# Minibinder swaps against an anti-sigma factor antagonist

The target is the anti-sigma factor antagonist from Oscillospiraceae bacterium.

Target sequence: MIKNEYRFEAKKRDWLLLVRLFGEIDHHSAAYLREELDKLILKERPKRLVLDLSCIEFMDSAGLGLLLGRLRLMRDIGGVMALTRPNKGILKILRLSGMERFMEIDGEQAKGDR

Starting binder: SLQKIAQKYFDKFVDYLDKGDKEGIIKTLQEYAKLKGIKNPEKLTKKQLAEVLAKIIKEANPKFASEGFSAEQEEFYMKVLD

The predicted pose of the binder on its target:
Amino acid sequence: MIKNEYRFEAKKRDWLLLVRLFGEIDHHSAAYLREELDKLILKERPKRLVLDLSCIEFMDSAGLGLLLGRLRLMRDIGGVMALTRPNKGILKILRLSGMERFMEIDGEQAKGDR
Amino acid sequence: SLQKIAQKYFDKFVDYLDKGDKEGIIKTLQEYAKLKGIKNPEKLTKKQLAEVLAKIIKEANPKFASEGFSAEQEEFYMKVLD
């Protein structure tokens, strides 16, 4: 198992948890990231989670599951989730999946929020 | 209510997608289709299953009073179901 594939950096400031993800998100790495991110979110219980995708070069449907699962966890604890700095390929996947309807991406508010 | 039922199935879809369990995803969509009166849900095509997913999302998320999937989004989810 290559541990660098699912490494992340996290910083909490007030009610904001900022998490930068590294590597590639596929079926193998998503399982590990899911567990680690859930531990961090439940420990810190932020009002706002921001996932920085600038160091992610690739994700598939497993990555979509990772994002939607963490969105649901954030909603369960009364918070909101946003994504920032996806590359062009990742942004295309996010748009095709309709993710912009559920959360802010690069400062664009979700279409369902006012 | 209709929204609560749709939300239950959306949550199941997210759980299976999060786990990478494509068989679970397909069964979840087939179950919702059966609930909606579709006979022989096991014979639904990938396109029809993507349409079921769009219905689940629309009915579970009242903030999205808008349209179902675009043709491009439908094709994306057909590949997810492959």

All structures and binding outcomes here are computed, not measured.

## 1. F64S

What F64S does, basically, is leave predicted binding about as it was. The binder's loop residue Phe64 rests against target Arg101, and the much smaller serine keeps that contact. The aromatic ring therefore seems to add little in this pose. The starting design remains the incumbent.

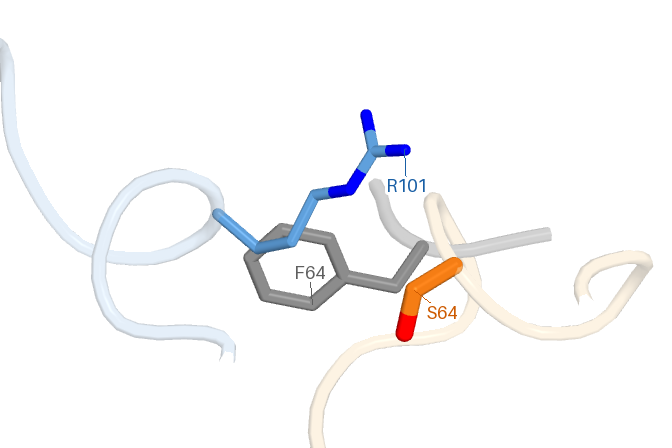
F64S beside target Arg101, with the old binder laid onto the new pose; close-ups show the old side chain in gray, the new in orange and target residues in blue. These views use one predicted model apiece and draw its polar contacts as dashes; the text goes by what most predictions agree on, which may be fewer bonds.

## 2. F76K+Y77Q

The way I see it, F76K+Y77Q is a large loss for predicted binding. On binder helix 4, Phe76 nestles among target Leu64, Ile93, Leu96 and Ser97, while Tyr77 only grazes Leu96. The mutant cannot be placed reliably on the target. A charged lysine probably suits this mostly nonpolar patch poorly, though either swap could contribute.

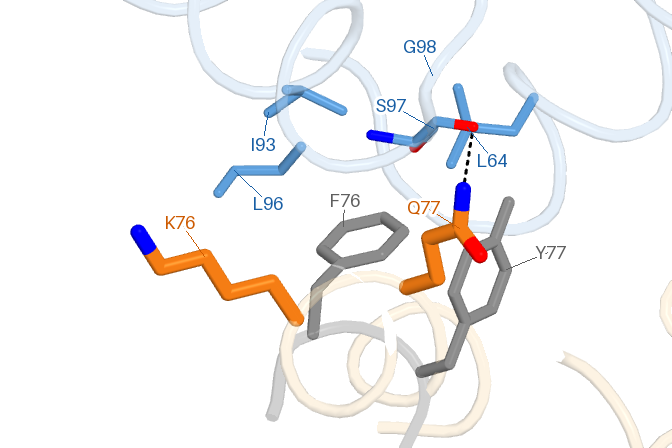
F76K+Y77Q with target Leu64, Ile93, Leu96, Ser97 and Gly98.

## 3. K19P

Relative to the incumbent, K19P is predicted to bind worse. Binder Lys19, at the end of helix 1, only brushes target Arg34, yet the mutant's pose is uncertain. Proline lacks the backbone NH used in helical hydrogen bonds, so local distortion is a likelier cause than the loss of that contact.

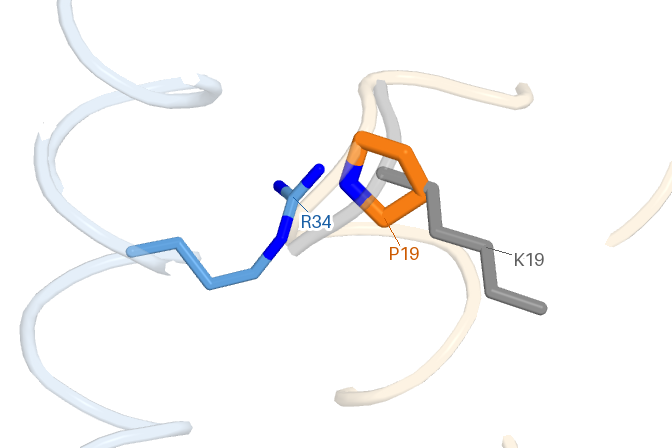
K19P beside target Arg34.

## 4. E72D+Q73S

Annotation for E72D+Q73S: predicted to reduce affinity. Glu72 and Gln73 of binder helix 4 both lie against target Leu96, and no dependable pose emerges after the swaps. Both replacements stay polar but are shorter, which suggests that reach matters at one or both positions.

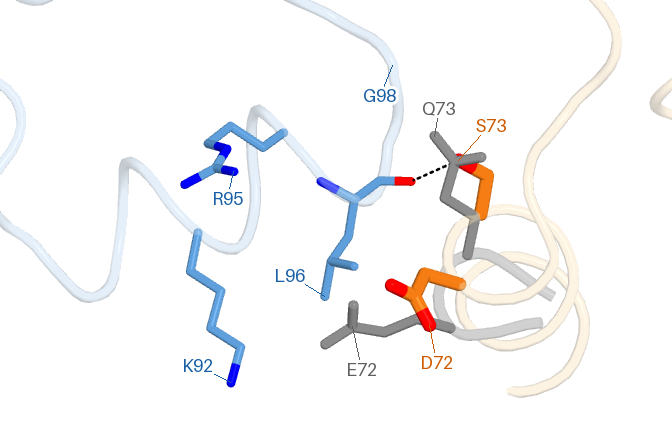
E72D+Q73S with target Lys92, Arg95, Leu96 and Gly98.

## 5. L17R+G68S

The expected effect of L17R+G68S is that binding gets much weaker. Leu17 of binder helix 1 fits against target Ser61, Leu64 and Gly65, whereas the binder's loop residue Gly68 has no lasting contact. The mutant's placement is unreliable. Burying arginine's charge is the obvious suspect, but the paired swaps leave that unproven.

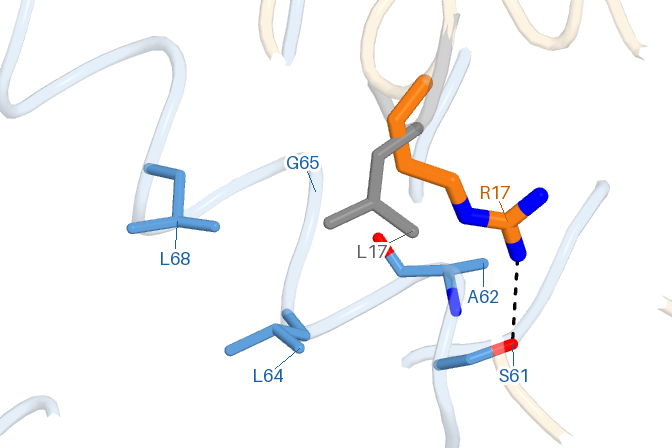
L17R with target Ser61, Ala62, Leu64, Gly65 and Leu68.

## 6. L17Y

Entry for L17Y: relative to the incumbent, modelled binding deteriorates sharply. Here binder Leu17 changes alone, and its fit against target Ser61, Leu64 and Gly65 gives way to an uncertain pose. Tyrosine is uncharged, so the site appears to be selective about shape, with little room for a rigid ring.

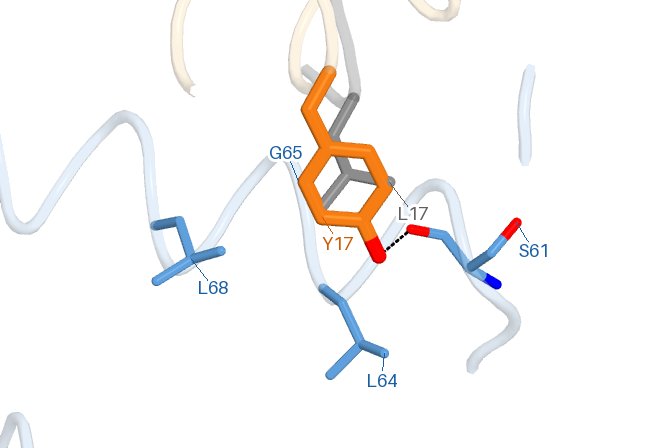
L17Y with target Ser61, Leu64, Gly65 and Leu68.

## 7. D18S+Y77W

What D18S+Y77W does is boost predicted binding by a wide margin. On binder helix 1, Asp18 forms salt bridges with target Arg34 and Arg70 and touches Gly69. Ser18 trades these for a hydrogen bond to Arg34 and contact with Gly65. On binder helix 4, Tyr77 hardly reaches target Leu96, whereas Trp77 lies against Leu64 and Ser97 and hydrogen-bonds to the Ser97 backbone.

Elsewhere, binder Val14 meets target Gly65, binder Ile57 meets target Phe102, and binder Asn61 hydrogen-bonds to target Arg75. The binder loses Asp11's backbone hydrogen bond to target Arg72 and Phe64's contact with target Arg101.

Tryptophan offers both a broad nonpolar face and an NH donor, and a small serine may let helix 1 settle closer, but the credit cannot be divided. This mutant becomes the incumbent, with both swaps carried forward.

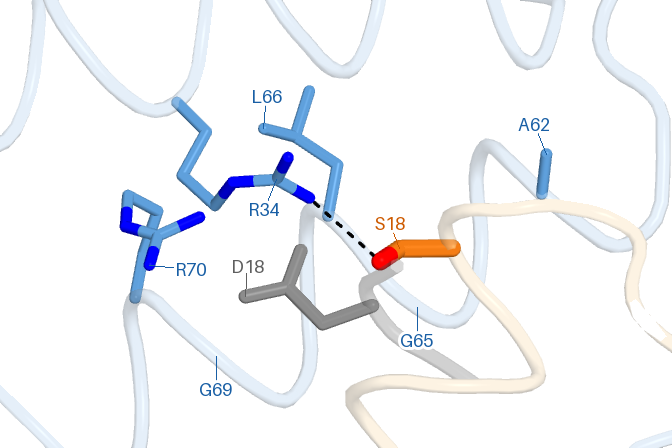
D18S with target Arg34, Gly65, Gly69 and Arg70.

## 8. F64P

As I read it, F64P is a heavy loss for computed binding. In the new incumbent, binder Phe64 touches target Arg75 and Phe102; proline holds no steady contact. Hydrogen bonds from the binder's Glu67 backbone and Gln73 to target Arg101 also vanish, although binder Ser18 gains one to the backbone of target Gly65. Since serine is tolerated here in the starting design, either proline bends the loop unfavorably or the ring matters more in this pose.

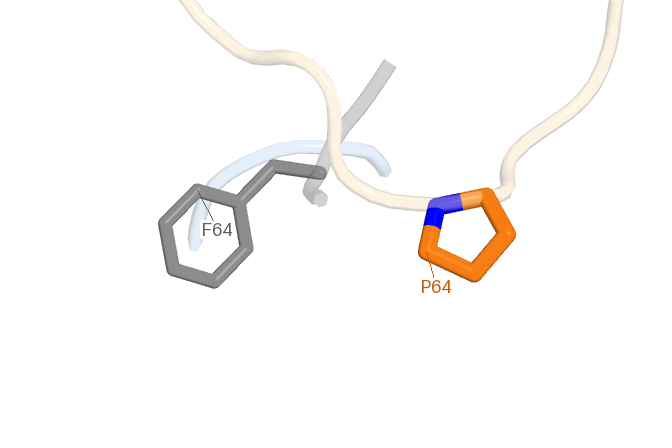
F64P, with the old binder laid onto the new pose and no target residue near enough to draw.

## 9. F69K

Relative to the incumbent, F69K is expected to bind far worse. The binder's loop residue Phe69 only skims target Ser97 and Arg101, and lysine finds no lasting partner. Binder Phe64 also loses target Arg75, while the binder's Gly68 backbone and Gln73 lose hydrogen bonds to target Arg101. The ring may brace the loop so that its neighbors can reach the target.

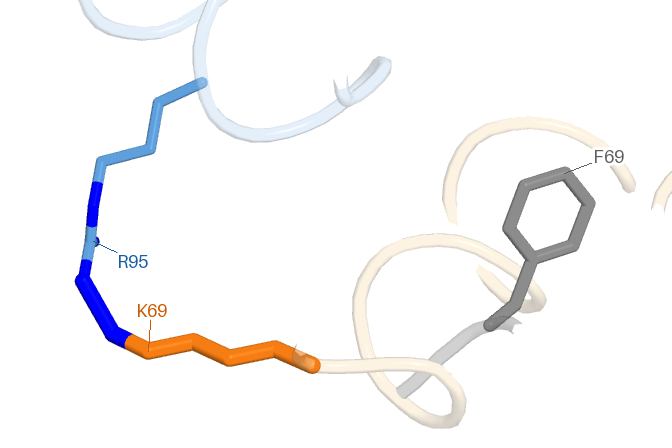
F69K near target Arg95, with the old binder laid onto the new pose.

## 10. L17V

Annotation for L17V: strongly affinity-reducing in the prediction. Binder Leu17 spans target Ser61, Leu64 and Gly65, but valine retains only Ser61. Valine is also nonpolar, yet it is shorter and branches next to the backbone, so it apparently cannot fill the site.

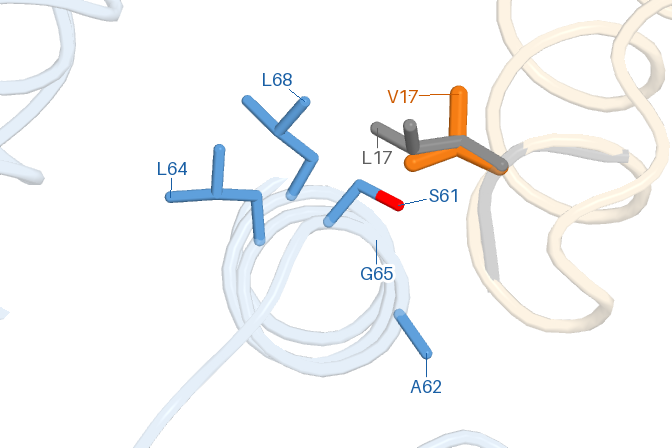
L17V with target Ser61, Ala62, Leu64, Gly65 and Leu68.

## 11. W77F

The predicted effect of W77F is that binding gets much weaker. Binder Trp77 covers target Leu64 and Ser97 and bonds to the Ser97 backbone; the mutant has no trustworthy pose. Phenylalanine is smaller and cannot donate that hydrogen bond. This single swap supports a role for tryptophan in the incumbent, without separating its size from its bonding.

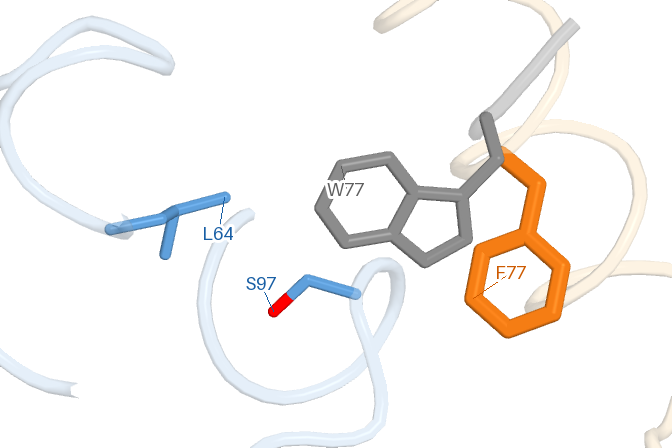
W77F with target Leu64 and Ser97, the mutant laid onto the earlier design's pose.

## 12. L17S+F76V

Entry for L17S+F76V: against the incumbent, computed binding deteriorates severely. Binder Leu17 and Phe76 both meet target Leu64, with the first extending to Ser61 and Gly65 and the second to Ile93, Leu96 and Ser97. Shrinking both leaves the pose unresolved, probably because too much nonpolar surface is removed. The separate cost of each swap is unknown.

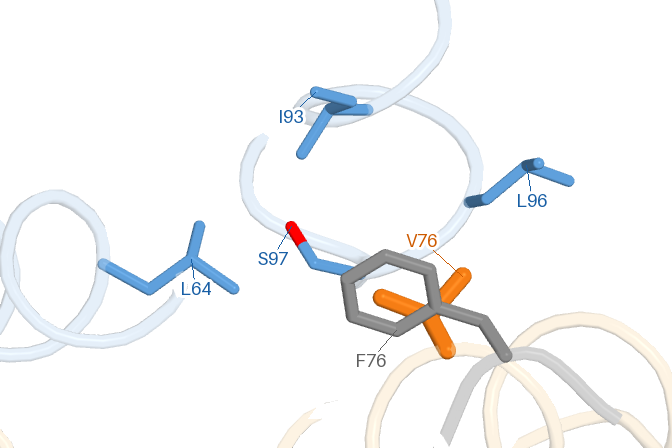
F76V with target Leu64, Ile93, Leu96 and Ser97.

## 13. S66W

What S66W does, basically, is improve predicted binding. The binder's loop residue Ser66 has no consistent target contact, while tryptophan reaches target Arg101. A flat indole pairs well with arginine, which plausibly explains the gain.

Binder Phe64 also shifts from target Arg75 to Arg101, binder Lys19 meets target Arg34, and binder Gln73 hydrogen-bonds to the backbone of target Arg95. Binder Asn61 loses target Arg75 and Phe102. S66W joins D18S+Y77W in the incumbent.

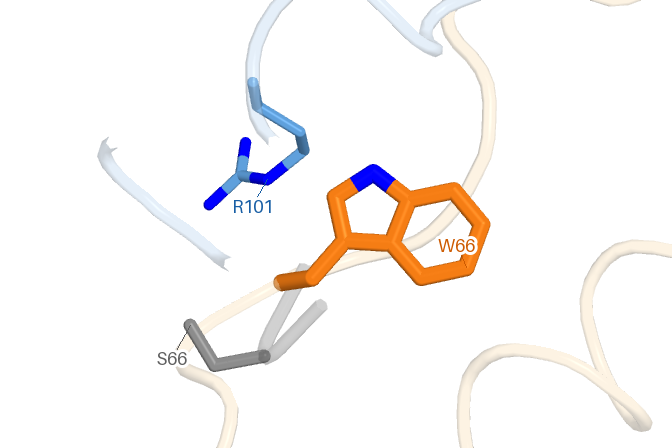
S66W beside target Arg101.

## 14. G20Q

The way I see it, G20Q is a major loss for modelled binding. Binder Gly20, in the loop after helix 1, makes only glancing contact with target His27 and Ala62, and the mutant cannot be positioned with confidence. These contacts do not explain the drop. The turn may need glycine's backbone freedom, or may lack room for a side chain.

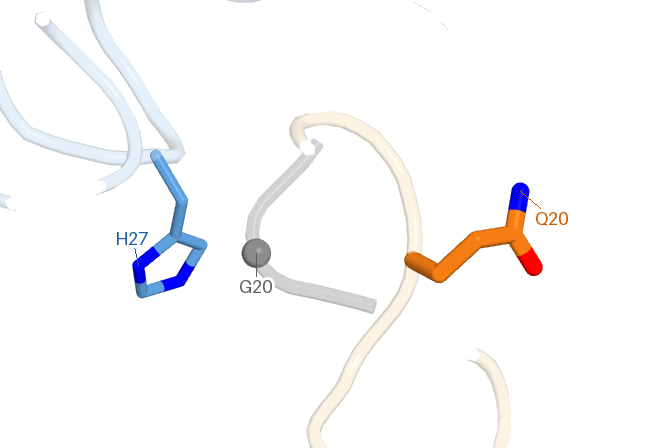
G20Q near target His27, the mutant laid onto the earlier design's pose.

## 15. L17M

Relative to the incumbent, L17M is predicted to bind much worse. Methionine at binder position 17 keeps target Leu64 and Gly65 but loses Ser61, the reverse of valine. Taken with the other swaps here, this suggests that the site needs leucine's particular length and branching.

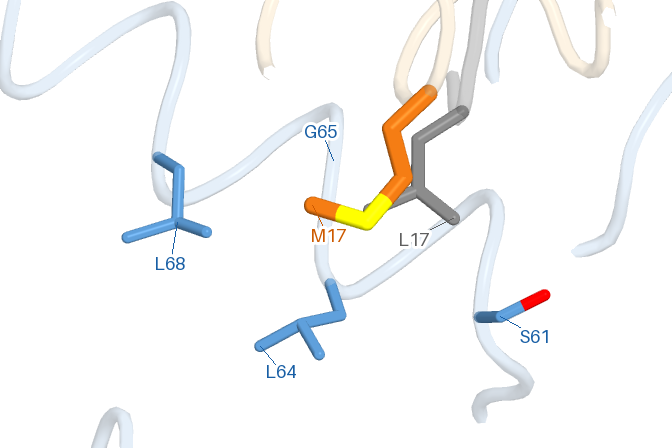
L17M with target Ser61, Leu64, Gly65 and Leu68.

## 16. Q73D

Annotation for Q73D: expected to reduce affinity greatly. On binder helix 4, Gln73 hydrogen-bonds to the backbone of target Arg95 and rests against Leu96 and Gly98. The mutant yields no reliable pose. Aspartate is shorter and cannot donate to a backbone carbonyl. A need for reach would also fit the earlier mutant containing Q73S.

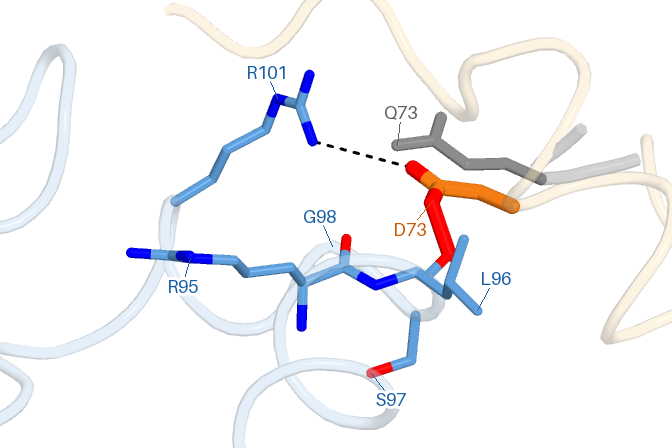
Q73D with target Arg95, Leu96, Ser97, Gly98 and Arg101.

## What this target wants

The best design by prediction carries D18S+S66W+Y77W. It is expected to bind far better than the start, and its interface is confidently modelled.

Final binder: SLQKIAQKYFDKFVDYLSKGDKEGIIKTLQEYAKLKGIKNPEKLTKKQLAEVLAKIIKEANPKFAWEGFSAEQEEFWMKVLD

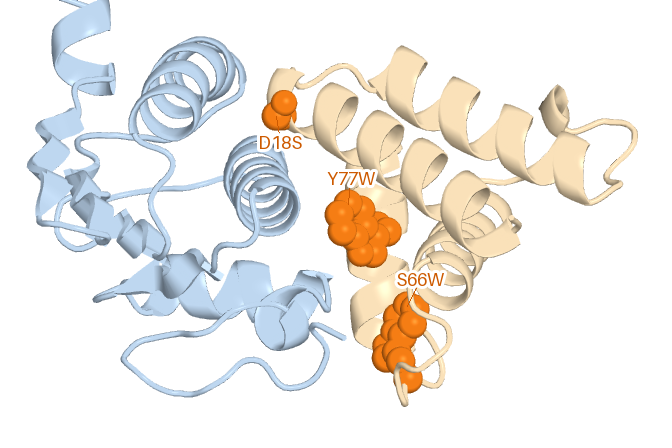
The whole final complex, with the target pale blue, the binder pale orange and side chains that differ from the start as orange spheres.

The predictions favor a closely fitted nonpolar cluster around target Leu64. The binder supplies leucine at 17, a large hydrophobic residue such as phenylalanine at 76 (tested only in paired swaps), and tryptophan at 77, which also bonds to the backbone of target Ser97.

Around that cluster, they favor a long hydrogen-bond donor at binder position 73, facing the backbone of target Arg95, and tryptophan at binder position 66, against target Arg101. A small serine fits at binder position 18, though its own contribution is untested. Acidic binder residues meet the target's arginines in the final model: Asp11 with Arg72, Asp15 with Arg34 and Glu72 with Arg95.

On the binder, the predictions argue against resizing or charging the nonpolar cluster, shortening Gln73, and placing proline at 19 or 64. They also favor keeping Gly20 and Phe69, where swaps are costly even though both scarcely contact the target.